Side-chain changes in a minibinder designed against a bacterial universal stress protein

The starting design was a 63-residue minibinder, modelled with one strand and one helix lying against its target, a bacterial universal stress protein.

Target sequence: MKIIVPSAGPVPDQRTAGYVINIAKRLNAQLVVLRVLMEKETEAVGEQSLSLFIEKGKKEKVPVIGILRRGDIASVIIEVAEEKSVDLIILGVSRGEIVAEWLNAEAMEKTDIPVLIIPKWVPPADRS

Starting binder sequence: MEVIRFINKKEGVVAEFDLETEKVYLIDPENGKAKEIKFEDLPISEKEKKIVKEAYEIFLELR

Here is the predicted structure of the unmutated complex.
Amino acid sequence: MKIIVPSAGPVPDQRTAGYVINIAKRLNAQLVVLRVLMEKETEAVGEQSLSLFIEKGKKEKVPVIGILRRGDIASVIIEVAEEKSVDLIILGVSRGEIVAEWLNAEAMEKTDIPVLIIPKWVPPADRS
Amino acid sequence: MEVIRFINKKEGVVAEFDLETEKVYLIDPENGKAKEIKFEDLPISEKEKKIVKEAYEIFLELR
């Protein structure tokens, strides 16, 4: 089983990576983490997010592949999901990104791959 | 509201899993109305039920 998850960026990912890795672990799944770089975002910054997932995956013995792309977020998610033959798309709702919720709906119209939407901050946990 | 949402466009299924009440809802895509349903009665595959069940249990444990 392969799961794709779009990275929201280095800071938001510190909180969501644990949930996504735990889901992948329970499902005995490989995780594909996709960062779609913003126009002025450097690859080094994007790789920081991917590193977080890769390091957590190593710790939990979950196989993780990190992918950097540029382009339209919805189109790139579908393109990579089909390229890697993923079985599930996991989306977190990012704070302040109403457009991201629209893109999630649009991705559903373009693919037959099931989508699991997880809460953006279900435990509003301390960072420690 | 704290929910997990599962969407399968091919089957026309939108399901919501309320983490507070632990109830499951099937959402009518035409009017958005929620109908409470038993998890076992969801019109999704057994593979999809496993996916949702494992994810839901993780979030229940964390709240």

The binder's first strand paired with a target strand, Arg5 and Ile7 forming backbone hydrogen bonds to target Ile117 and Val115. Its helix lay across the target helix bearing Tyr19, Ile23, Arg26 and Leu27. All structures, and all gains, losses and neutral effects described here, were computed rather than measured. Each design was compared with its parent, the best design up to that point. Throughout, changed residues belong to the binder and the residues they contact belong to the target.

1. The change p.Glu57Asp shortened a helix residue that formed a salt bridge with Arg26. When it was introduced, predicted binding held steady. Asp57 only grazed Arg26, suggesting that this bridge was dispensable, perhaps because binder Glu54 and Glu61 also paired with that arginine.

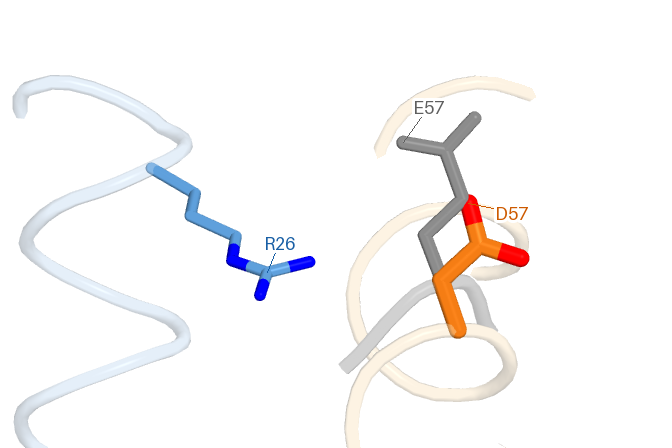
The p.Glu57Asp site beside target Arg26, with the old side chain gray, the new one orange and target residues blue. Here and below, any dashes link polar atoms that lie close in one sampled model; the text counts only contacts that most of the models share.

2. In p.Lys9Arg + p.Glu48Arg + p.Leu62Ile, Lys9 had contacted Met108 and the Thr111 backbone, Glu48 had brushed Pro114, and Leu62 had rested on Tyr19 and Pro123. The combination made predicted binding much weaker. Arg9 and Arg48 formed salt bridges with Glu109 and Asp112, and Ile62 exchanged Pro123 for Arg26. However, the binder shifted and its Ile51 left target Met1 and Leu27, so the new charge pairs may have come at the expense of hydrophobic packing.

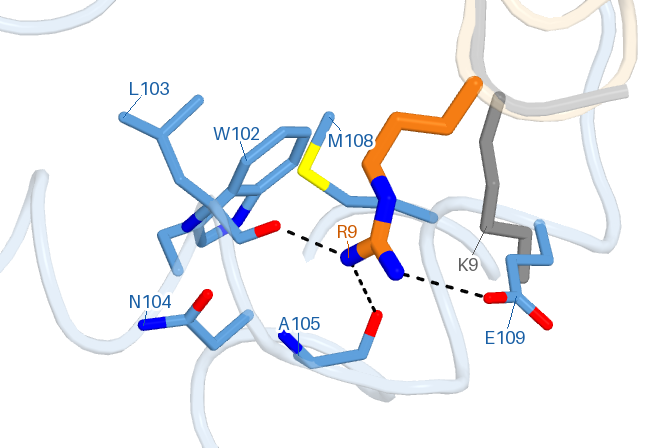
The p.Lys9Arg site near target Leu103, Asn104, Met108 and Glu109, with the old binder laid onto the new pose.

3. The design p.Asn8Tyr + p.Lys10Arg + p.Phe59Met altered a residue skimming Asp112 and Pro114, another lying against Asp112, and a ring packed on Tyr19, Ile118 and Pro119. It was predicted to be strongly affinity-reducing. Tyr8 settled against both its neighbours and Arg10 kept Asp112, but Met59 lost Pro119. The binder also moved, parting its Phe6 from target Leu116 and its Ile51 from target Leu27, which plausibly outweighed the gains.

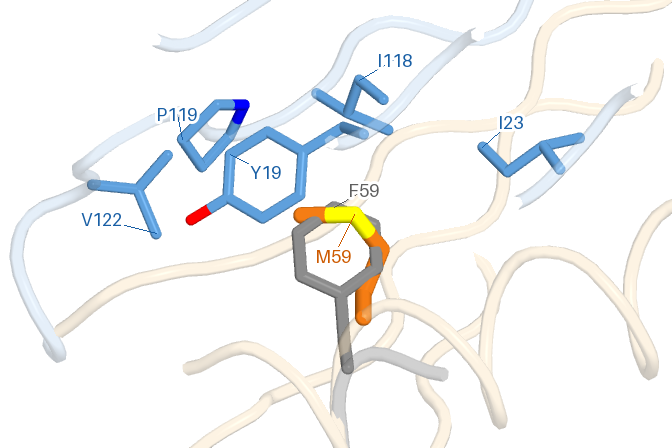
The p.Phe59Met site among target Tyr19, Ile118 and Pro119.

4. With p.Phe6Val + p.Glu48Ala + p.Phe59Ser, the design gave up the ring covering Pro114 and Leu116, the glutamate near Pro114, and the ring on Tyr19, Ile118 and Pro119. The computed effect on binding was detrimental. Val6 kept only Leu116, Ala48 made glancing contacts, and Ser59 replaced its packing with a hydrogen bond to Tyr19. Lost nonpolar surface was a likely cause, though no single change could be blamed.

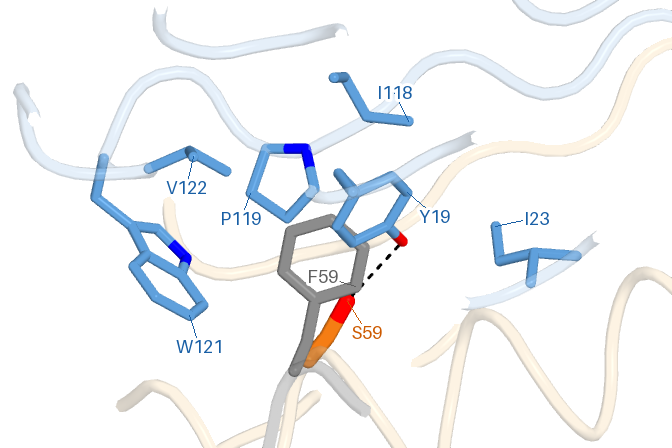
The p.Phe59Ser site among target Tyr19, Ile118 and Pro119.

5. The change p.Lys9Glu reversed the charge of the loop residue that touched Met108 and hydrogen-bonded to the Thr111 backbone. Modelled association was on par with the parent. Glu9 lost the hydrogen bond but stayed on Met108, implying that neither that bond nor the positive charge was essential.

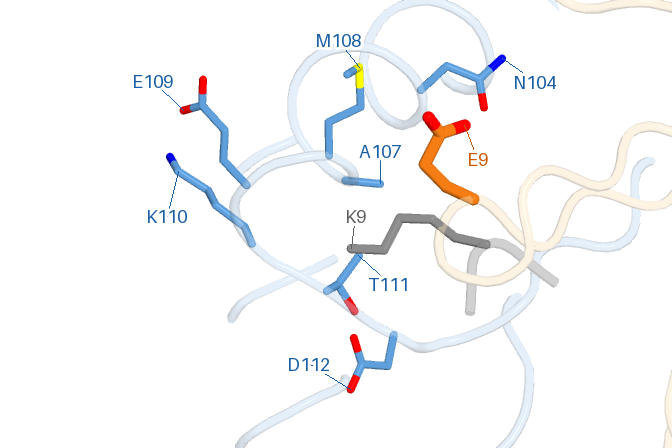
The p.Lys9Glu site beside target Met108 and Thr111.

6. In p.Lys50Gly + p.Ile51Leu + p.Ile58Leu, Lys50 had scarcely reached Leu27, Ile51 had packed against Met1, Leu27 and Leu88, and Ile58 against Asn22, Ile23 and Arg26. With these changes, binding was expected to stay about the same. Gly50 had no lasting contact, Leu51 lost only Leu88, and Leu58 kept its partners. Similarly sized aliphatic side chains apparently served much the same purpose.

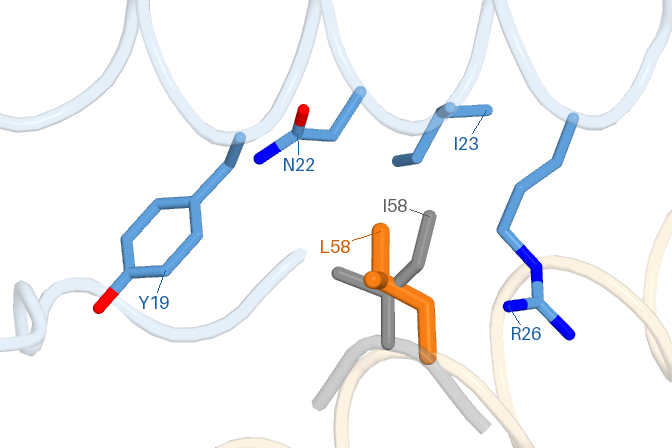
The p.Ile58Leu site against target Tyr19, Asn22, Ile23 and Arg26.

7. The changes p.Arg5Asn + p.Glu48Gln + p.Phe59Leu replaced the strand residue paired with Ile117, the glutamate at the edge of Pro114, and the ring on Tyr19, Ile118 and Pro119. They made predicted binding weaker. Asn5 preserved the backbone pairing and Gln48 remained peripheral, whereas Leu59 no longer reached Pro119. That gap may have contributed, as may the lost charges.

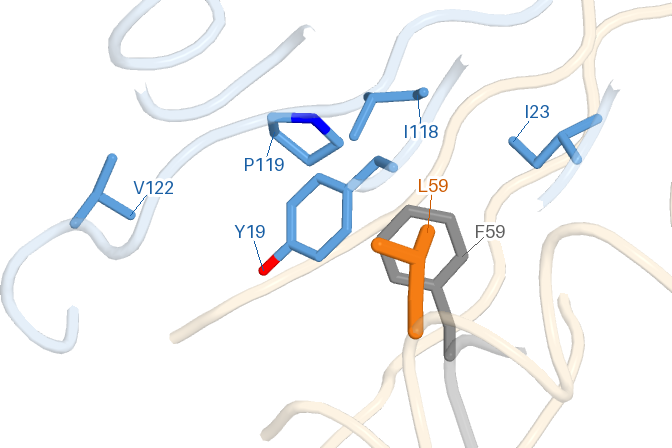
The p.Phe59Leu site among target Tyr19, Ile118 and Pro119.

8. The change p.Glu57Arg put a positive charge in place of a salt-bridge partner of Arg26. It was classified as affinity-neutral in the prediction. Arg57 made little contact with Arg26, and presumably could turn toward solvent. Together with design 1, this marked position 57 as tolerant.

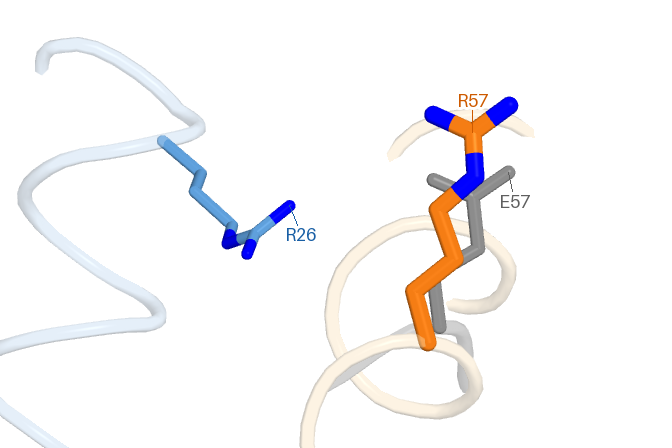
The p.Glu57Arg site beside target Arg26.

9. In p.Glu48Ile, a branched hydrophobic residue replaced the helix glutamate that only brushed Pro114. The predicted effect on binding was detrimental. Ile48 came no further into the interface, while binder Glu57 lost its bridge to target Arg26 and binder Leu19 gained contact with target Pro119. Since that bridge had proved dispensable, the contacts did not explain the decline.

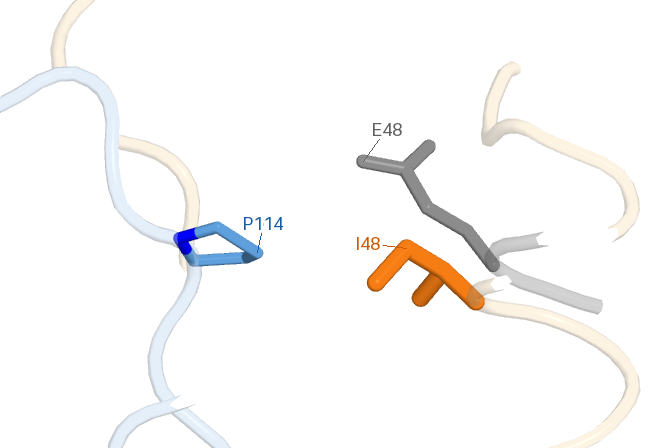
The p.Glu48Ile site near target Pro114.

10. The design p.Lys50Leu + p.Ala55Ile + p.Ile58Ser changed a lysine grazing Leu27, an alanine on Ile23, and an isoleucine spanning Asn22, Ile23 and Arg26. Its computed association with the target matched the parent's. Leu50 found no stable partner and Ser58 kept only Arg26, but Ile55 reached Ile23, Leu27 and Leu116. Packing gained at position 55 may have offset that lost at 58.

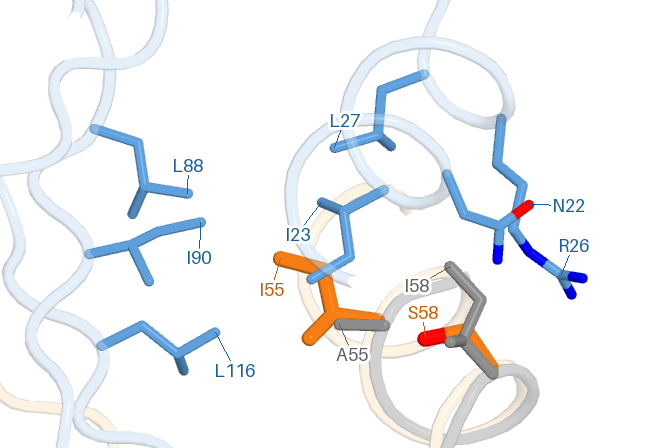
The p.Ala55Ile and p.Ile58Ser sites facing target Ile23, Arg26, Leu27 and Leu116.

11. In p.Lys9Arg + p.Lys47Ile + p.Phe59Met, the outgoing residues had contacted Met108 and Thr111, formed a salt bridge with Asp87, and packed on Tyr19, Ile118 and Pro119, respectively. Once these changes were introduced, predicted binding held level. Arg9 hydrogen-bonded to the Met108 backbone, Ile47 lay against Met1, and Met59 touched Tyr19, Pro119 and Trp121. Thus Arg9 and Met59, seen in designs 2 and 3, were not necessarily harmful, and here Met59 notably retained Pro119.

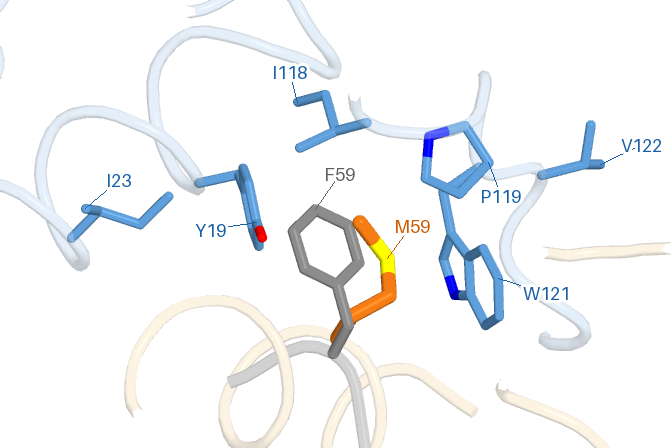
The p.Phe59Met site among target Tyr19, Pro119 and Trp121.

12. The change p.Ala55Leu enlarged the small helix residue seated on Ile23. It made modelled binding weaker. Leu55 only skimmed Ile23 and Leu116, while binder Ile4 lost target Leu116 and binder Ile58 lost target Asn22. Because isoleucine had been accommodated alongside a smaller residue 58, the problem was probably shape or local crowding rather than size alone.

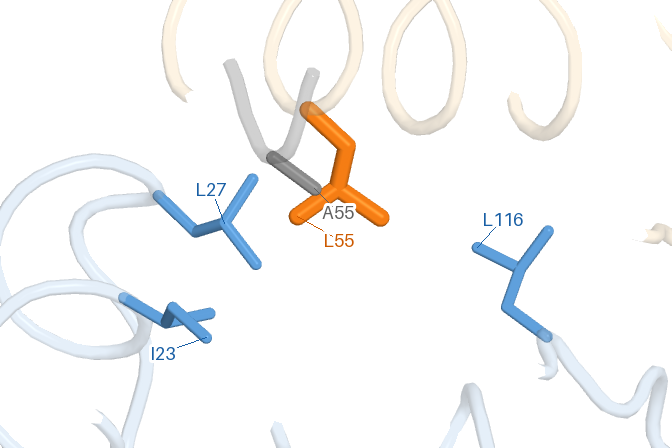
The p.Ala55Leu site facing target Ile23, Leu27 and Leu116.

13. The changes p.Ile7Glu + p.Glu54Asp + p.Ile58Arg affected the strand residue paired with Val115, a glutamate that bridged to Arg26 and lay on Leu27, and the isoleucine over Asn22, Ile23 and Arg26. The prediction classed them as sharply affinity-reducing. Glu7 kept the backbone bond, but Asp54 lost Arg26, and Arg58 touched only Tyr19 and Asn22. Binder Ala55 also left target Ile23. New charges beside nonpolar surface and the broken bridge were all plausible causes.

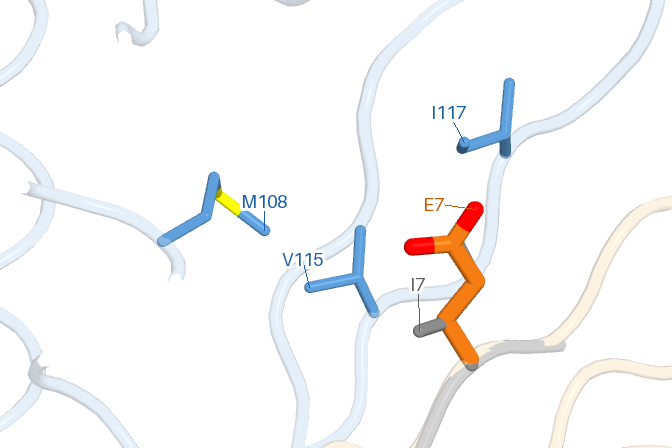
The p.Ile7Glu site near target Met108, Val115 and Ile117.

14. In p.Phe6His + p.Asn8Gly + p.Ala55Val, Phe6 had covered Pro114 and Leu116, Asn8 had lightly touched Asp112 and Pro114, and Ala55 had sat on Ile23. The computed effect was highly detrimental. Val55 reached Ile23 and Leu116, but His6 lost Pro114, which Gly8 merely grazed. A more polar ring and a flexible glycine may have loosened the pairing strand, although neither was tested alone.

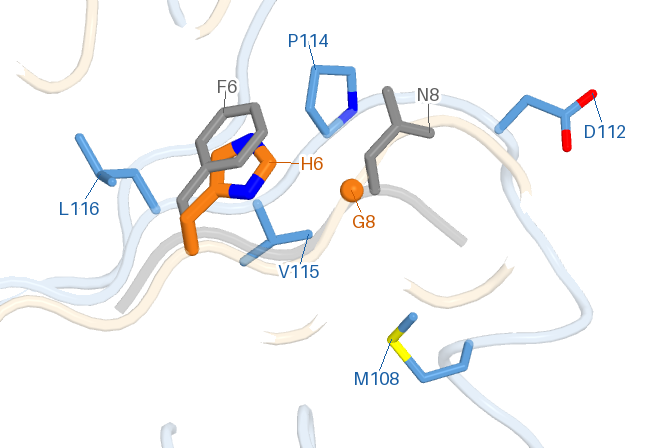
The p.Phe6His and p.Asn8Gly sites along target Asp112, Pro114, Val115 and Leu116.

15. The change p.Val3Ile added one carbon to a strand residue in marginal contact with Ile117 and Pro119. Predicted association was favored over the parent, and this design became the new parent. Ile3 remained marginal. Elsewhere, binder Ala55 and Ile58 gained contact with target Tyr19, while binder Phe59 and Leu62 lost target Ile118 and Tyr19, respectively. These exchanges offered no clear explanation, and the benefit may have been indirect.

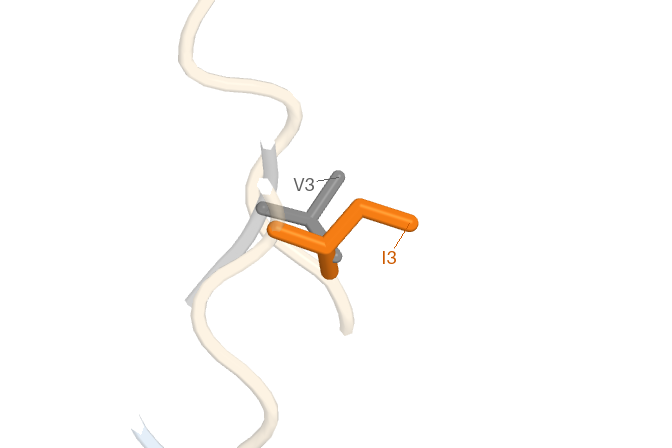
The p.Val3Ile site, with no target residue close enough to be drawn.

16. On the Ile3 background, p.Arg5Met + p.Phe6Val + p.Arg63Tyr replaced the residue paired with Ile117, the ring on Pro114 and Leu116, and a terminal arginine just touching Pro123. With these changes, predicted binding declined steeply. Met5 kept the pairing, and Tyr63 packed along Trp121, Val122 and Pro123, hydrogen-bonding to the Trp121 backbone. Val6, however, lost close contact with the target. As in designs 4 and 14, removal of Phe6 was a likely but unisolated cause.

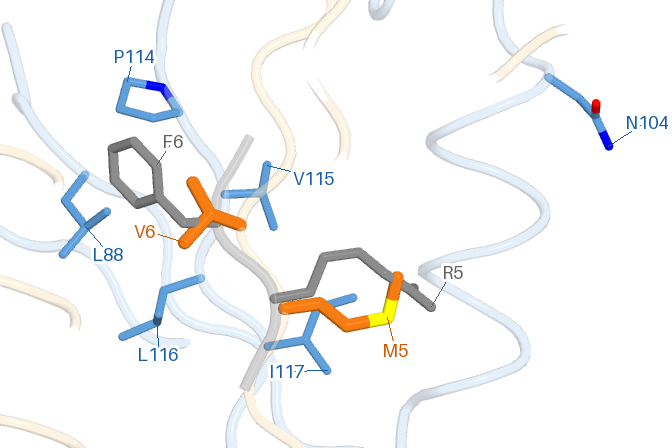
The p.Arg5Met and p.Phe6Val sites along target Pro114, Val115, Leu116 and Ile117.

17. In p.Ile4Leu + p.Leu19Phe + p.Phe59Tyr, the parent's Ile4 had packed on Leu116 and Pro119, its Leu19 on Pro119, and its Phe59 on Tyr19, Pro119 and Pro123. The combination made predicted binding stronger and was carried forward. Leu4 contacted Leu116 and Ile118, and Phe19 stayed on Pro119. Tyr59 kept the ring's partners and added a hydrogen bond to the Trp121 backbone. Its hydroxyl offered a plausible reason for the gain, but the three contributions were not separated.

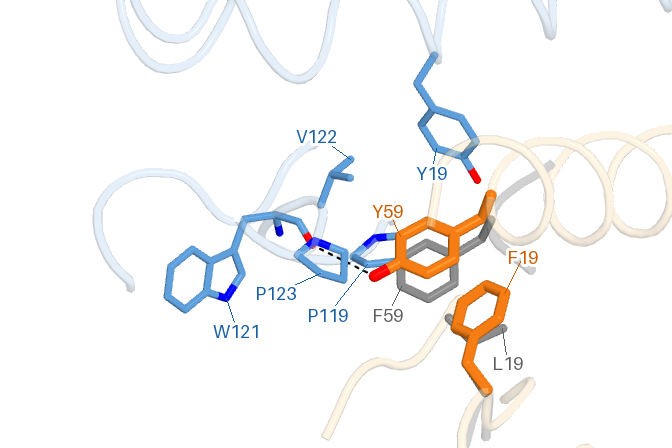
The p.Phe59Tyr and p.Leu19Phe sites near target Tyr19, Pro119, Trp121 and Pro123.

The best design overall was design 17, carrying p.Val3Ile + p.Ile4Leu + p.Leu19Phe + p.Phe59Tyr. It was predicted to bind better than the starting design, with a confidently modelled interface.

Final binder sequence: MEILRFINKKEGVVAEFDFETEKVYLIDPENGKAKEIKFEDLPISEKEKKIVKEAYEIYLELR

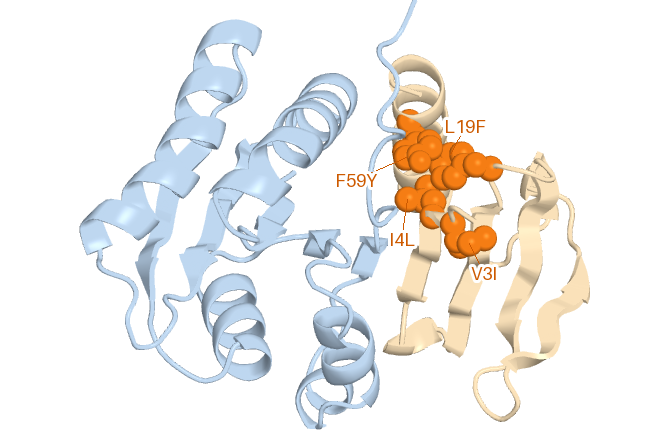
The final complex, with the target pale blue, the binder pale orange and side chains that differ from the start as orange spheres.

The predictions favored a binder that paired its backbone at positions 5 and 7 with target Ile117 and Val115 and flanked this pairing with hydrophobic side chains. The preferred set included isoleucine at 3, leucine at 4, and phenylalanine at 6 over target Pro114 and Leu116, with a further phenylalanine at 19 against target Pro119. On the helix, they favored an aliphatic residue at 51, alanine at 55, isoleucine or leucine at 58, and glutamate at 54 facing target Arg26. Position 59 did best with an aromatic ring reaching target Tyr19 and Pro119, tyrosine adding a hydrogen bond. Positions 9, 50 and 57 appeared tolerant.

The predictions disfavored leucine at 55 and isoleucine at 48, and every other design that replaced Glu48 also declined. On evidence from combined changes only, they also argued against removing Phe6, placing serine or leucine at 59, introducing charges at 7 and 58, or gaining peripheral contacts at the cost of the central hydrophobic packing.